# Editing a nanobody against an HPt domain-containing protein

The target is an HPt domain-containing protein from Piscirickettsiaceae.

Target sequence: MSDPVNTENLSQLKTLIGEDLKDILQTFLEIAPETLNGIKVAIIEEDASALRHQAHTLKGSSANIGATTLPALCLALENKGKEGITQGQEILLKQVEDETDKVIRFLQHSINHFSQL

Starting nanobody, numbered sequentially along its chain: EVQLVESGGGLVQPGGSLRLSCAASGFTFSDYALSWVRQAPGKGLEWIGRINDDDSTSYNPSLKSLVTISRDNSKNTLYLQMNSLRAEDTATYYCARFQITRDLGRGIGLTYKLYWGQGTTVTVSS

In silico complex, binder last:
Amino acid sequence: MSDPVNTENLSQLKTLIGEDLKDILQTFLEIAPETLNGIKVAIIEEDASALRHQAHTLKGSSANIGATTLPALCLALENKGKEGITQGQEILLKQVEDETDKVIRFLQHSINHFSQL
Amino acid sequence: EVQLVESGGGLVQPGGSLRLSCAASGFTFSDYALSWVRQAPGKGLEWIGRINDDDSTSYNPSLKSLVTISRDNSKNTLYLQMNSLRAEDTATYYCARFQITRDLGRGIGLTYKLYWGQGTTVTVSS
Repeated sequence: MSDPVNTENLSQLKTLIGEDLKDILQTFLEIAPETLNGIKVAIIEEDASALRHQAHTLKGSSANIGATTLPALCLALENKGKEGITQGQEILLKQVEDETDKVIRFLQHSINHFSQL
Repeated sequence: EVQLVESGGGLVQPGGSLRLSCAASGFTFSDYALSWVRQAPGKGLEWIGRINDDDSTSYNPSLKSLVTISRDNSKNTLYLQMNSLRAEDTATYYCARFQITRDLGRGIGLTYKLYWGQGTTVTVSS
């Protein structure tokens, strides 16, 4: 069973930057739901440029916290936006949603048990 | 341009004390959290502690009894007081400013940057 975030990298980063890691993780928890909503809105409004930008944002943010699967899923949506495609992406959007939720839950657990990380 | 300059390092005997300073410029000093980190010879960086913009502090639990972080906003200076020094505290000590940026409107998202100085070397030896 693979973790949605690389735990060893989180532990090593905590050693380097201490409580600033908690601030990074808290910031992701604020950004990710907003960015995911932006993806959904871009699809509803058929705005491929917004889809590309929002997917790129979630890709970058998730990569910066060491997410394992989410960046590749976001890249796939970003590429659809680059191609001008907003419709017919229900399966990929669900995969991005589910993986985002897994990352959020994992990070919330890591924050709640930060001393043990 | 952000600048952080550490000073006050040197040779101390085991059991001794030393206060390090970090002179800051290029930003509004009182608005930012500031940290101390260190690197012993041949080792990776180790976080010591942080002082927040409201002057609350947090410390690496393994070092908490040995160190105190403070600052003087009128002098734009961060301090690290170290007591009961041991040979294992031999290291280069750096002050650092950690900055988190989020820019959802421009597609940048979550990014962060660490600013740090050249360091000051502390050697603990009898």

All structures and changes in binding described here are computational predictions, with no laboratory measurement behind them.

## Round 1: Position 98

With F changed to L at position 98, in CDR3, the binder is predicted to outbind the starting design. F98 lies against target I17, D20 and I24, while leucine reaches only D20 and I24. Since the gain comes despite a lost contact, the smaller aliphatic side chain may simply fit this helical surface better. The edit is kept, and this variant becomes the incumbent, the design on which further edits are made.

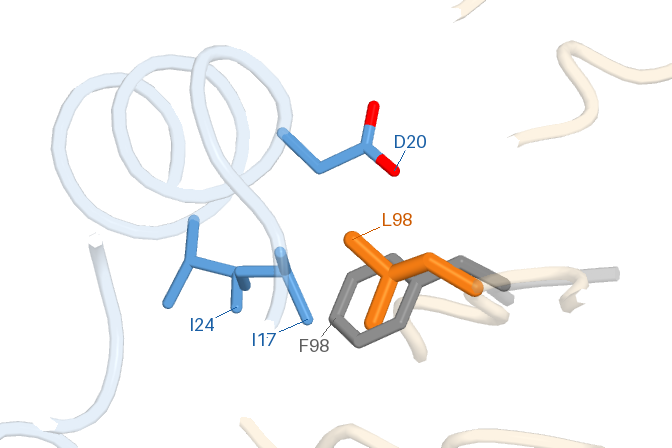
F to L at position 98, with the old side chain gray, the new one orange, and target I17, D20 and I24 blue. Only one of the repeated predictions is pictured each time, with dashes for its possible hydrogen bonds; the text counts only contacts that most of the models share.

## Round 2: Position 107

In the modelled complex, the variant with G to I at position 107 binds far less favorably than the incumbent. The backbone of G107, in CDR3, hydrogen bonds to target H53, but the variant has no reliable placement on the target. Glycine may allow a loop shape that a branched side chain resists. G107 stays.

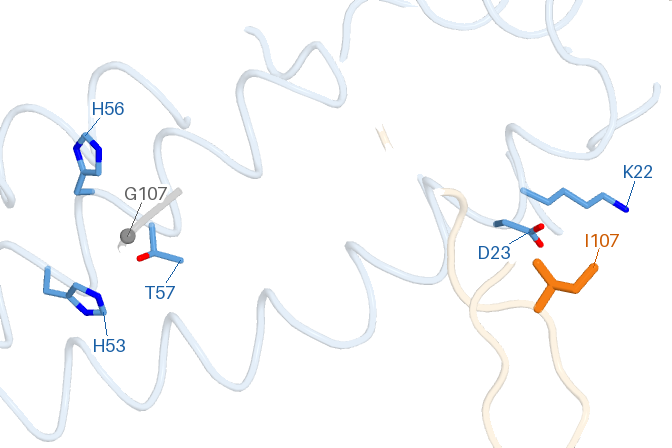
G to I at position 107, overlaid on the incumbent's pose, with target H53, H56 and T57.

## Round 3: Position 50

After R to I at position 50, in CDR2, the predicted affinity is much lower. R50 rests against target E19 and D20 and forms salt bridges with D20 and D23. The variant's binding geometry is uncertain, but isoleucine has no charge to offer this acidic patch, which plausibly contributes to the loss. The edit is dropped.

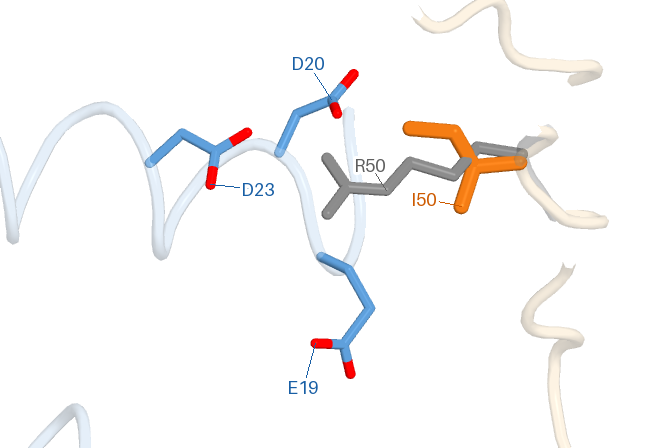
R to I at position 50, overlaid on the incumbent's pose, with target E19, D20 and D23.

## Round 4: Position 100

Given I to L at position 100, in CDR3, binding is expected to diminish. I100 lies across target D23, I24 and T27, whereas leucine keeps the first two and loses T27. The two side chains are isomers, so shape is the likely cause: branching close to the backbone seems to suit this turn of the target helix. I100 stays.

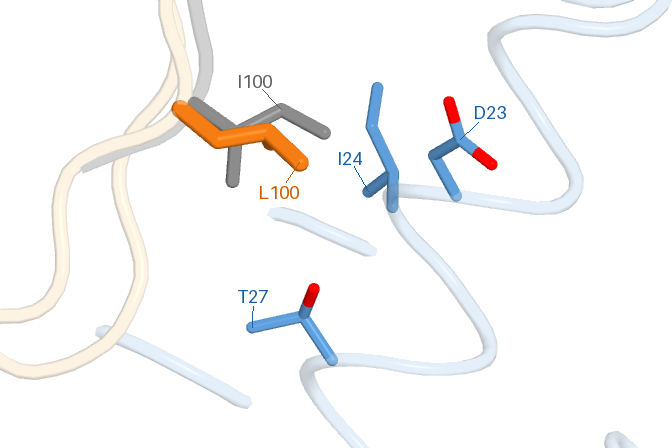
I to L at position 100, beside target D23, I24 and T27.

## Round 5: Positions 58, 100, 104 and 107

With S to N at position 58, I to M at 100, L to R at 104 and G to Y at 107 introduced, predicted affinity falls sharply. In the incumbent, S58 of CDR2 grazes target E19, I100 covers target D23, I24 and T27, and the backbones of L104 and G107 bond to target H53. The variant cannot be placed reliably. Losing glycine is a suspect after round 2, but no edit is isolated and none is kept.

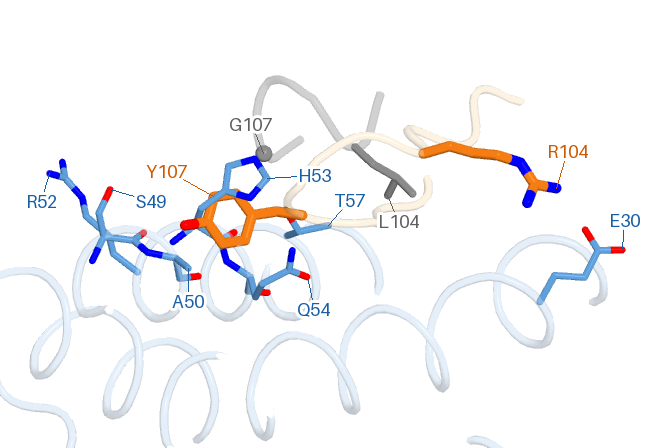
G to Y at position 107 and L to R at 104, overlaid on the incumbent's pose, with target E30, R52, H53 and T57.

## Round 6: Position 107

As long as G to N at position 107 is included, the binder is predicted to fall far short of the incumbent. No trustworthy pose shows what becomes of the backbone bond to target H53. Polar asparagine fares much as nonpolar isoleucine does, suggesting that the loop needs glycine's small size or flexibility. The incumbent stands.

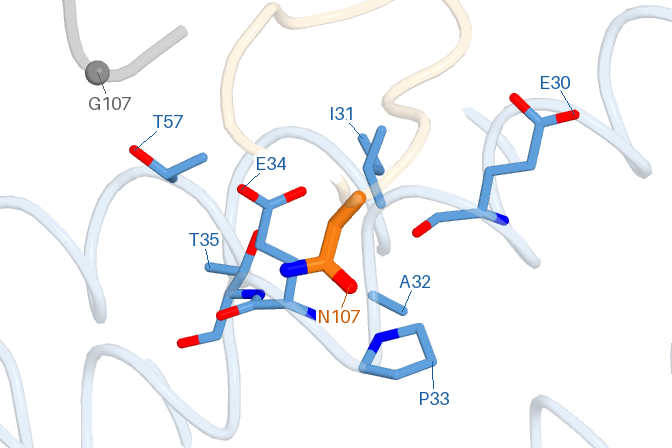
G to N at position 107, overlaid on the incumbent's pose, with target I31, E34, T35 and T57.

## Round 7: Positions 50, 58, 102 and 107

Modelled with the target, the variant with R to N at position 50, S to W at 58, R to K at 102 and G to E at 107 binds less favorably than the incumbent. It gives up R50's charge and G107's flexibility, adds bulk near target E19, and alters the CDR3 residue that pairs with target E30. Its new contacts are unresolved, so the loss cannot be apportioned. The set is discarded.

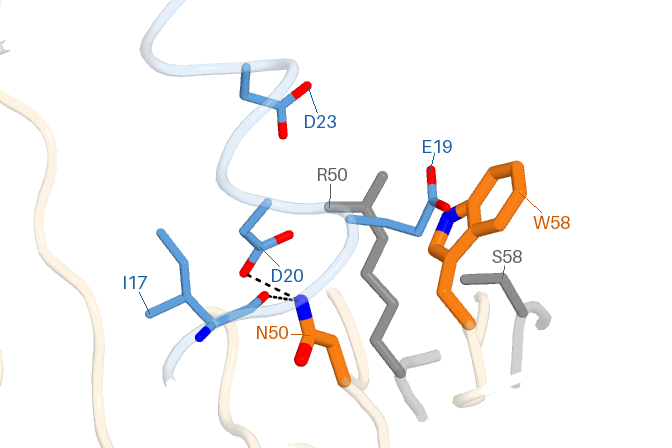
R to N at position 50 and S to W at 58, with target I17, E19, D20 and D23.

## Round 8: Position 50

After R to Y at position 50, the computed affinity is lower. The binder adopts a different pose, in which tyrosine touches target I17 and D20 and hydrogen bonds to D20. A neutral hydroxyl appears to be a poor substitute for arginine's salt bridges to target D20 and D23. R50 stays.

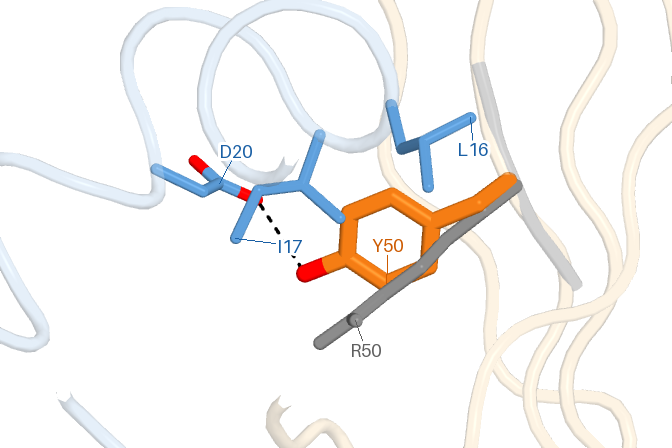
R to Y at position 50, with the old binder overlaid on the new pose beside target L16, I17 and D20.

## Round 9: Positions 50, 104, 105 and 106

Given R to F at position 50, L to G at 104, G to N at 105 and R to F at 106, binding is expected to be greatly diminished. The three CDR3 residues originally sit by target H53, L104 bonding through its backbone and the others only brushing it. No dependable pose emerges. Removing R50's charge could explain much of the loss, although the loop edits may contribute. None is retained.

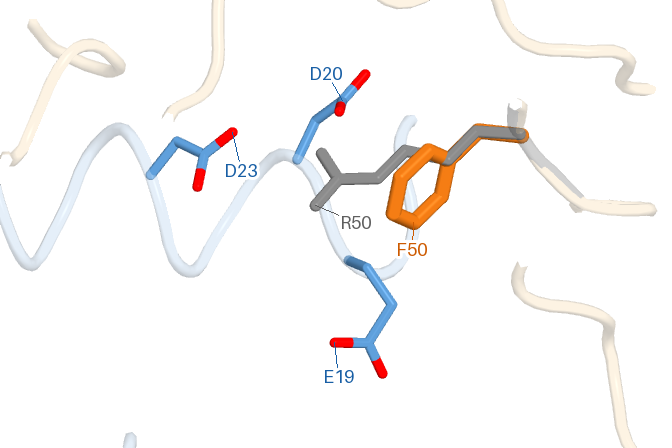
R to F at position 50, overlaid on the incumbent's pose, with target E19, D20 and D23.

## Round 10: Position 102

With R to V at position 102 introduced, predicted affinity rises substantially. R102, in CDR3, contacts target T27 and I31 and forms a salt bridge with E30. Valine keeps only I31, so the contacts alone do not explain the gain. Perhaps a compact hydrophobic group against I31 is worth more than an ion pair that requires ordering and desolvating a long side chain. This variant becomes the incumbent.

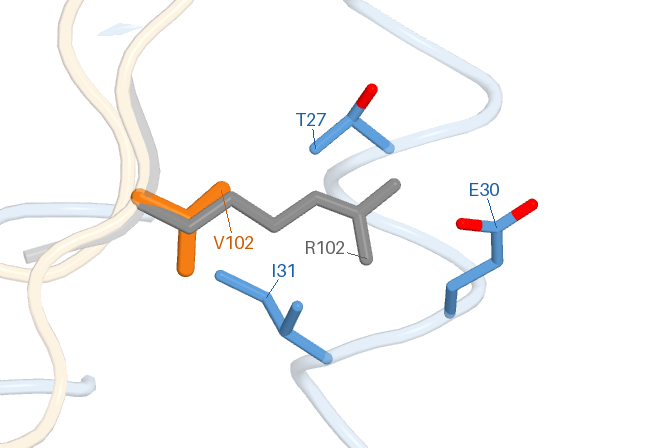
R to V at position 102, beside target T27, E30 and I31.

## Round 11: Position 50

Carrying R to K at position 50, the binder is predicted to track the incumbent closely. Lysine loses arginine's close packing against target E19 and D20 but preserves the salt bridges to D20 and D23. This suggests that positive charge is the main requirement here. With no clear gain, R50 stays.

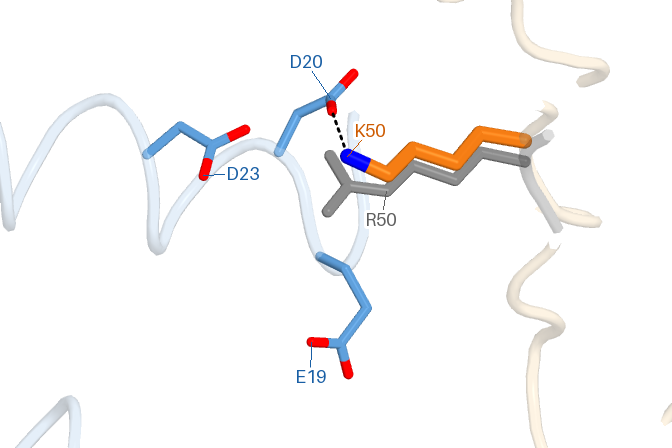
R to K at position 50, beside target E19, D20 and D23.

## Round 12: Positions 35, 98, 104 and 111

In the modelled complex, the variant with S to N at position 35, L to N at 98, L to T at 104 and T to Y at 111 binds far less favorably than the incumbent. Beforehand, S35 of CDR1 skims target D20, T111 of CDR3 skims target N64, and L104 bonds to target H53. Making position 98 polar beside target I24 may be costly, but the edits are confounded and the pose is uncertain. All are dropped.

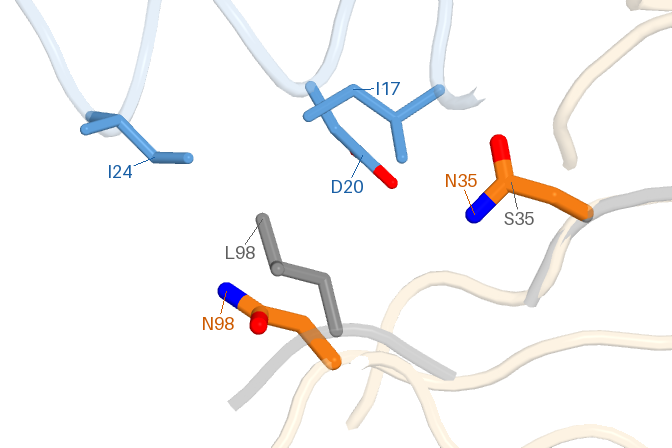
L to N at position 98 and S to N at 35, overlaid on the incumbent's pose, with target I17, D20 and I24.

## Round 13: Positions 50, 106, 110 and 114

After R to K at position 50, R to K at 106, L to H at 110 and L to F at 114, predicted affinity is much lower. In the incumbent's CDR3, L110 nestles against target T27, F28 and S61, its backbone bonding to S61 and N64, while L114 meets target L16 and I17. The variant has no reliable pose. Since K50 alone is tolerated, suspicion falls on the other edits, particularly at the two leucines. The incumbent stands.

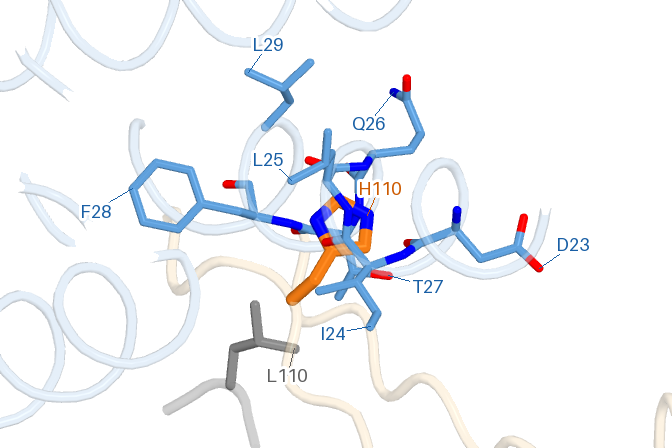
L to H at position 110, overlaid on the incumbent's pose, with target I24, T27 and F28.

## Round 14: Positions 35, 50, 104 and 105

Given S to K at position 35, R to N at 50, L to H at 104 and G to S at 105, much weaker binding is expected. K35 gains a salt bridge to target D20 and contact with I17, but N50 offers only a hydrogen bond to D20, leaving D23 behind. Positions 104 and 105 keep their contacts with target H53, while framework W47 loses its hydrogen bond to the target I17 backbone. In this combination, a relocated positive charge apparently cannot replace R50. The set is discarded.

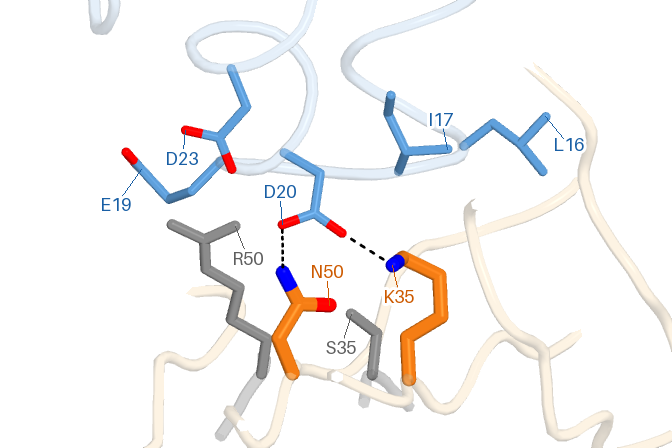
R to N at position 50 and S to K at 35, with target I17, E19, D20 and D23.

## Round 15: Position 112

With Y to A at position 112 introduced, computed affinity falls steeply. Y112, in CDR3, spans target I24 and N64 and hydrogen bonds to the N64 backbone. Alanine retains only I24, and the bond from binder W47 to target I17 also disappears. Tyrosine's reach probably helps seat the binder across both parts of the site, and it stays.

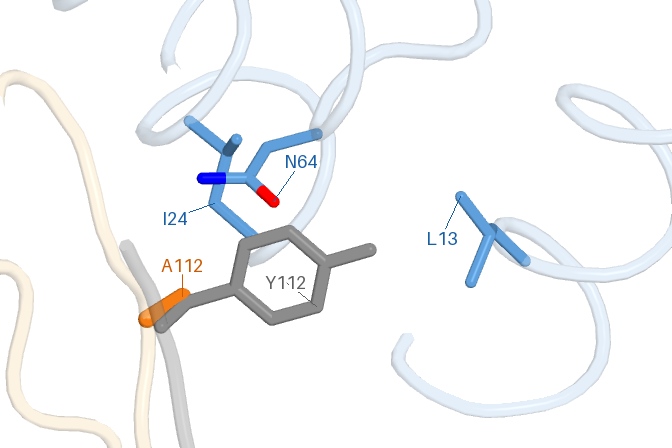
Y to A at position 112, beside target L13, I24 and N64.

## Round 16: Positions 53, 105, 108 and 114

As long as D to T at position 53, G to E at 105, I to E at 108 and L to M at 114 are included, the binder is predicted to outbind the incumbent. Position 53, in CDR2, has no persistent target contact either way. In CDR3, E105 turns a glancing contact with target H53 into a backbone hydrogen bond, E108 gives up faint contacts with target T57, G60 and S61, and M114 keeps target I17 but loses L16. The new bond may help, though no single edit can be credited. All four enter the incumbent.

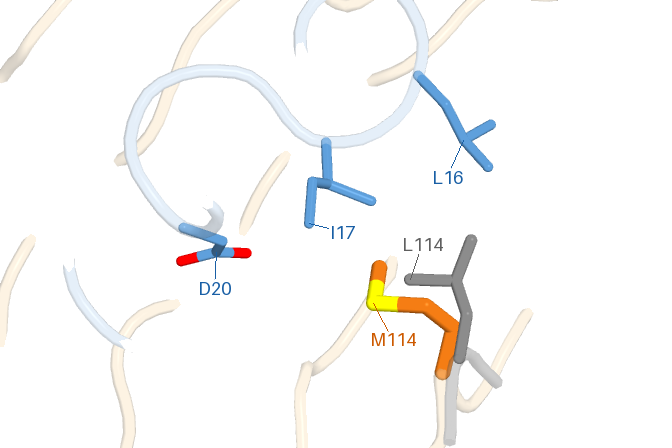
L to M at position 114, beside target L16, I17 and D20.

## Round 17: Position 50

Modelled with the target, the variant with R to L at position 50 binds less favorably than the incumbent. Leucine still lies against target E19 and D20, but the salt bridges to D20 and D23 vanish. This complements round 11: charge without the packing seems sufficient, whereas packing without the charge does not. R50 stays.

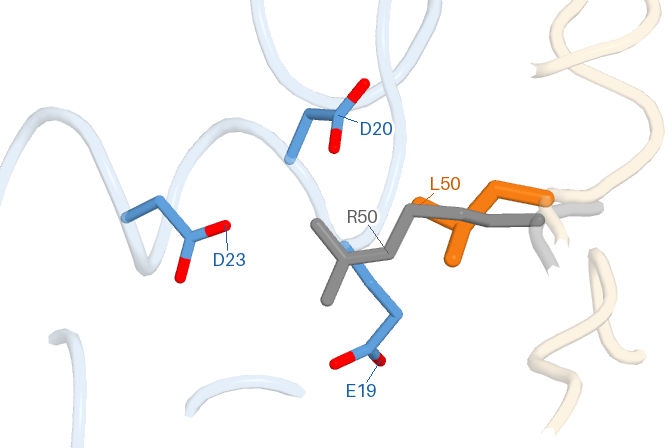
R to L at position 50, beside target E19, D20 and D23.

## Round 18: Positions 34, 52, 55 and 105

After L to M at position 34, N to D at 52, D to G at 55 and E to P at 105, predicted affinity is lower. The first three, in CDR1 and CDR2, make no lasting target contact before or after. P105 loses the backbone bond to target H53, perhaps because proline constrains the loop and lacks an amide hydrogen. Binder R50 also loses packing against target E19 and D20, as does binder S58 against E19. The cause is not isolated, and the edits are dropped.

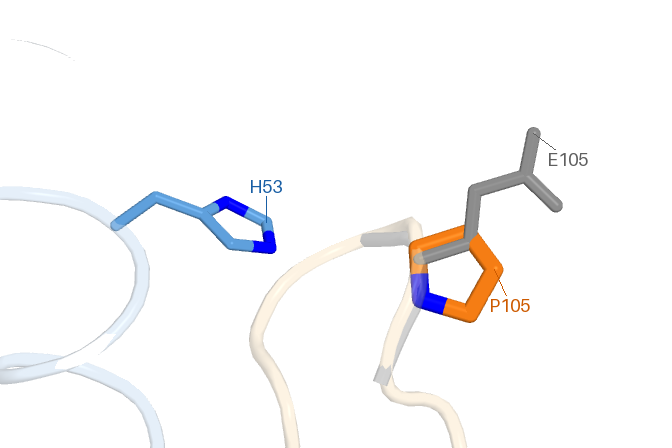
E to P at position 105, beside target H53.

## The resulting design and what the target wants

The best design is the round 16 variant, predicted to bind far better than the start. It carries T53, L98, V102, E105, E108 and M114.

Final sequence: EVQLVESGGGLVQPGGSLRLSCAASGFTFSDYALSWVRQAPGKGLEWIGRINTDDSTSYNPSLKSLVTISRDNSKNTLYLQMNSLRAEDTATYYCARLQITVDLERGEGLTYKMYWGQGTTVTVSS

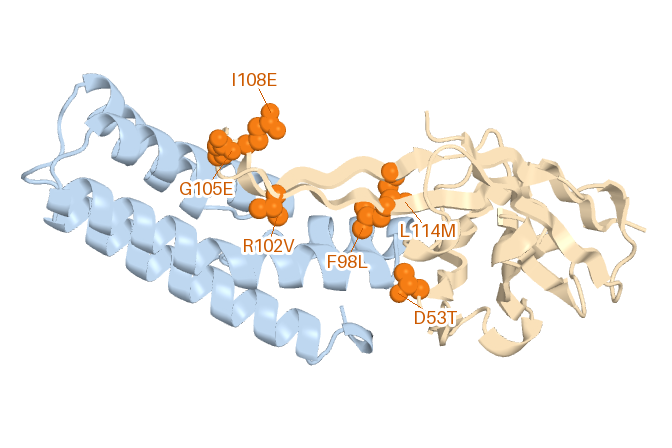
The final complex, with the target pale blue, the binder pale orange and side chains that differ from the start as orange spheres.

The predictions favor a positive side chain, arginine or lysine, at binder position 50, facing target D20 and D23. Along target I24, T27 and I31, they favor aliphatic residues: leucine at 98, isoleucine at 100 and valine at 102. They also prefer tyrosine at 112, reaching target N64, and glycine at 107, in a loop whose backbone bonds to target H53 and T57.

The confidently modelled final interface also places binder L110 against target T27, F28 and S61, and binder L45, W47, M114 and W116 around target L16 and I17. Hydrophobic residues look appropriate at these positions, though none is tested alone.

The predictions argue against removing the charge at 50, adding a side chain at 107 or truncating 112. They also favor judging each salt bridge separately, since those at position 50 appear important while position 102 does better with valine and none.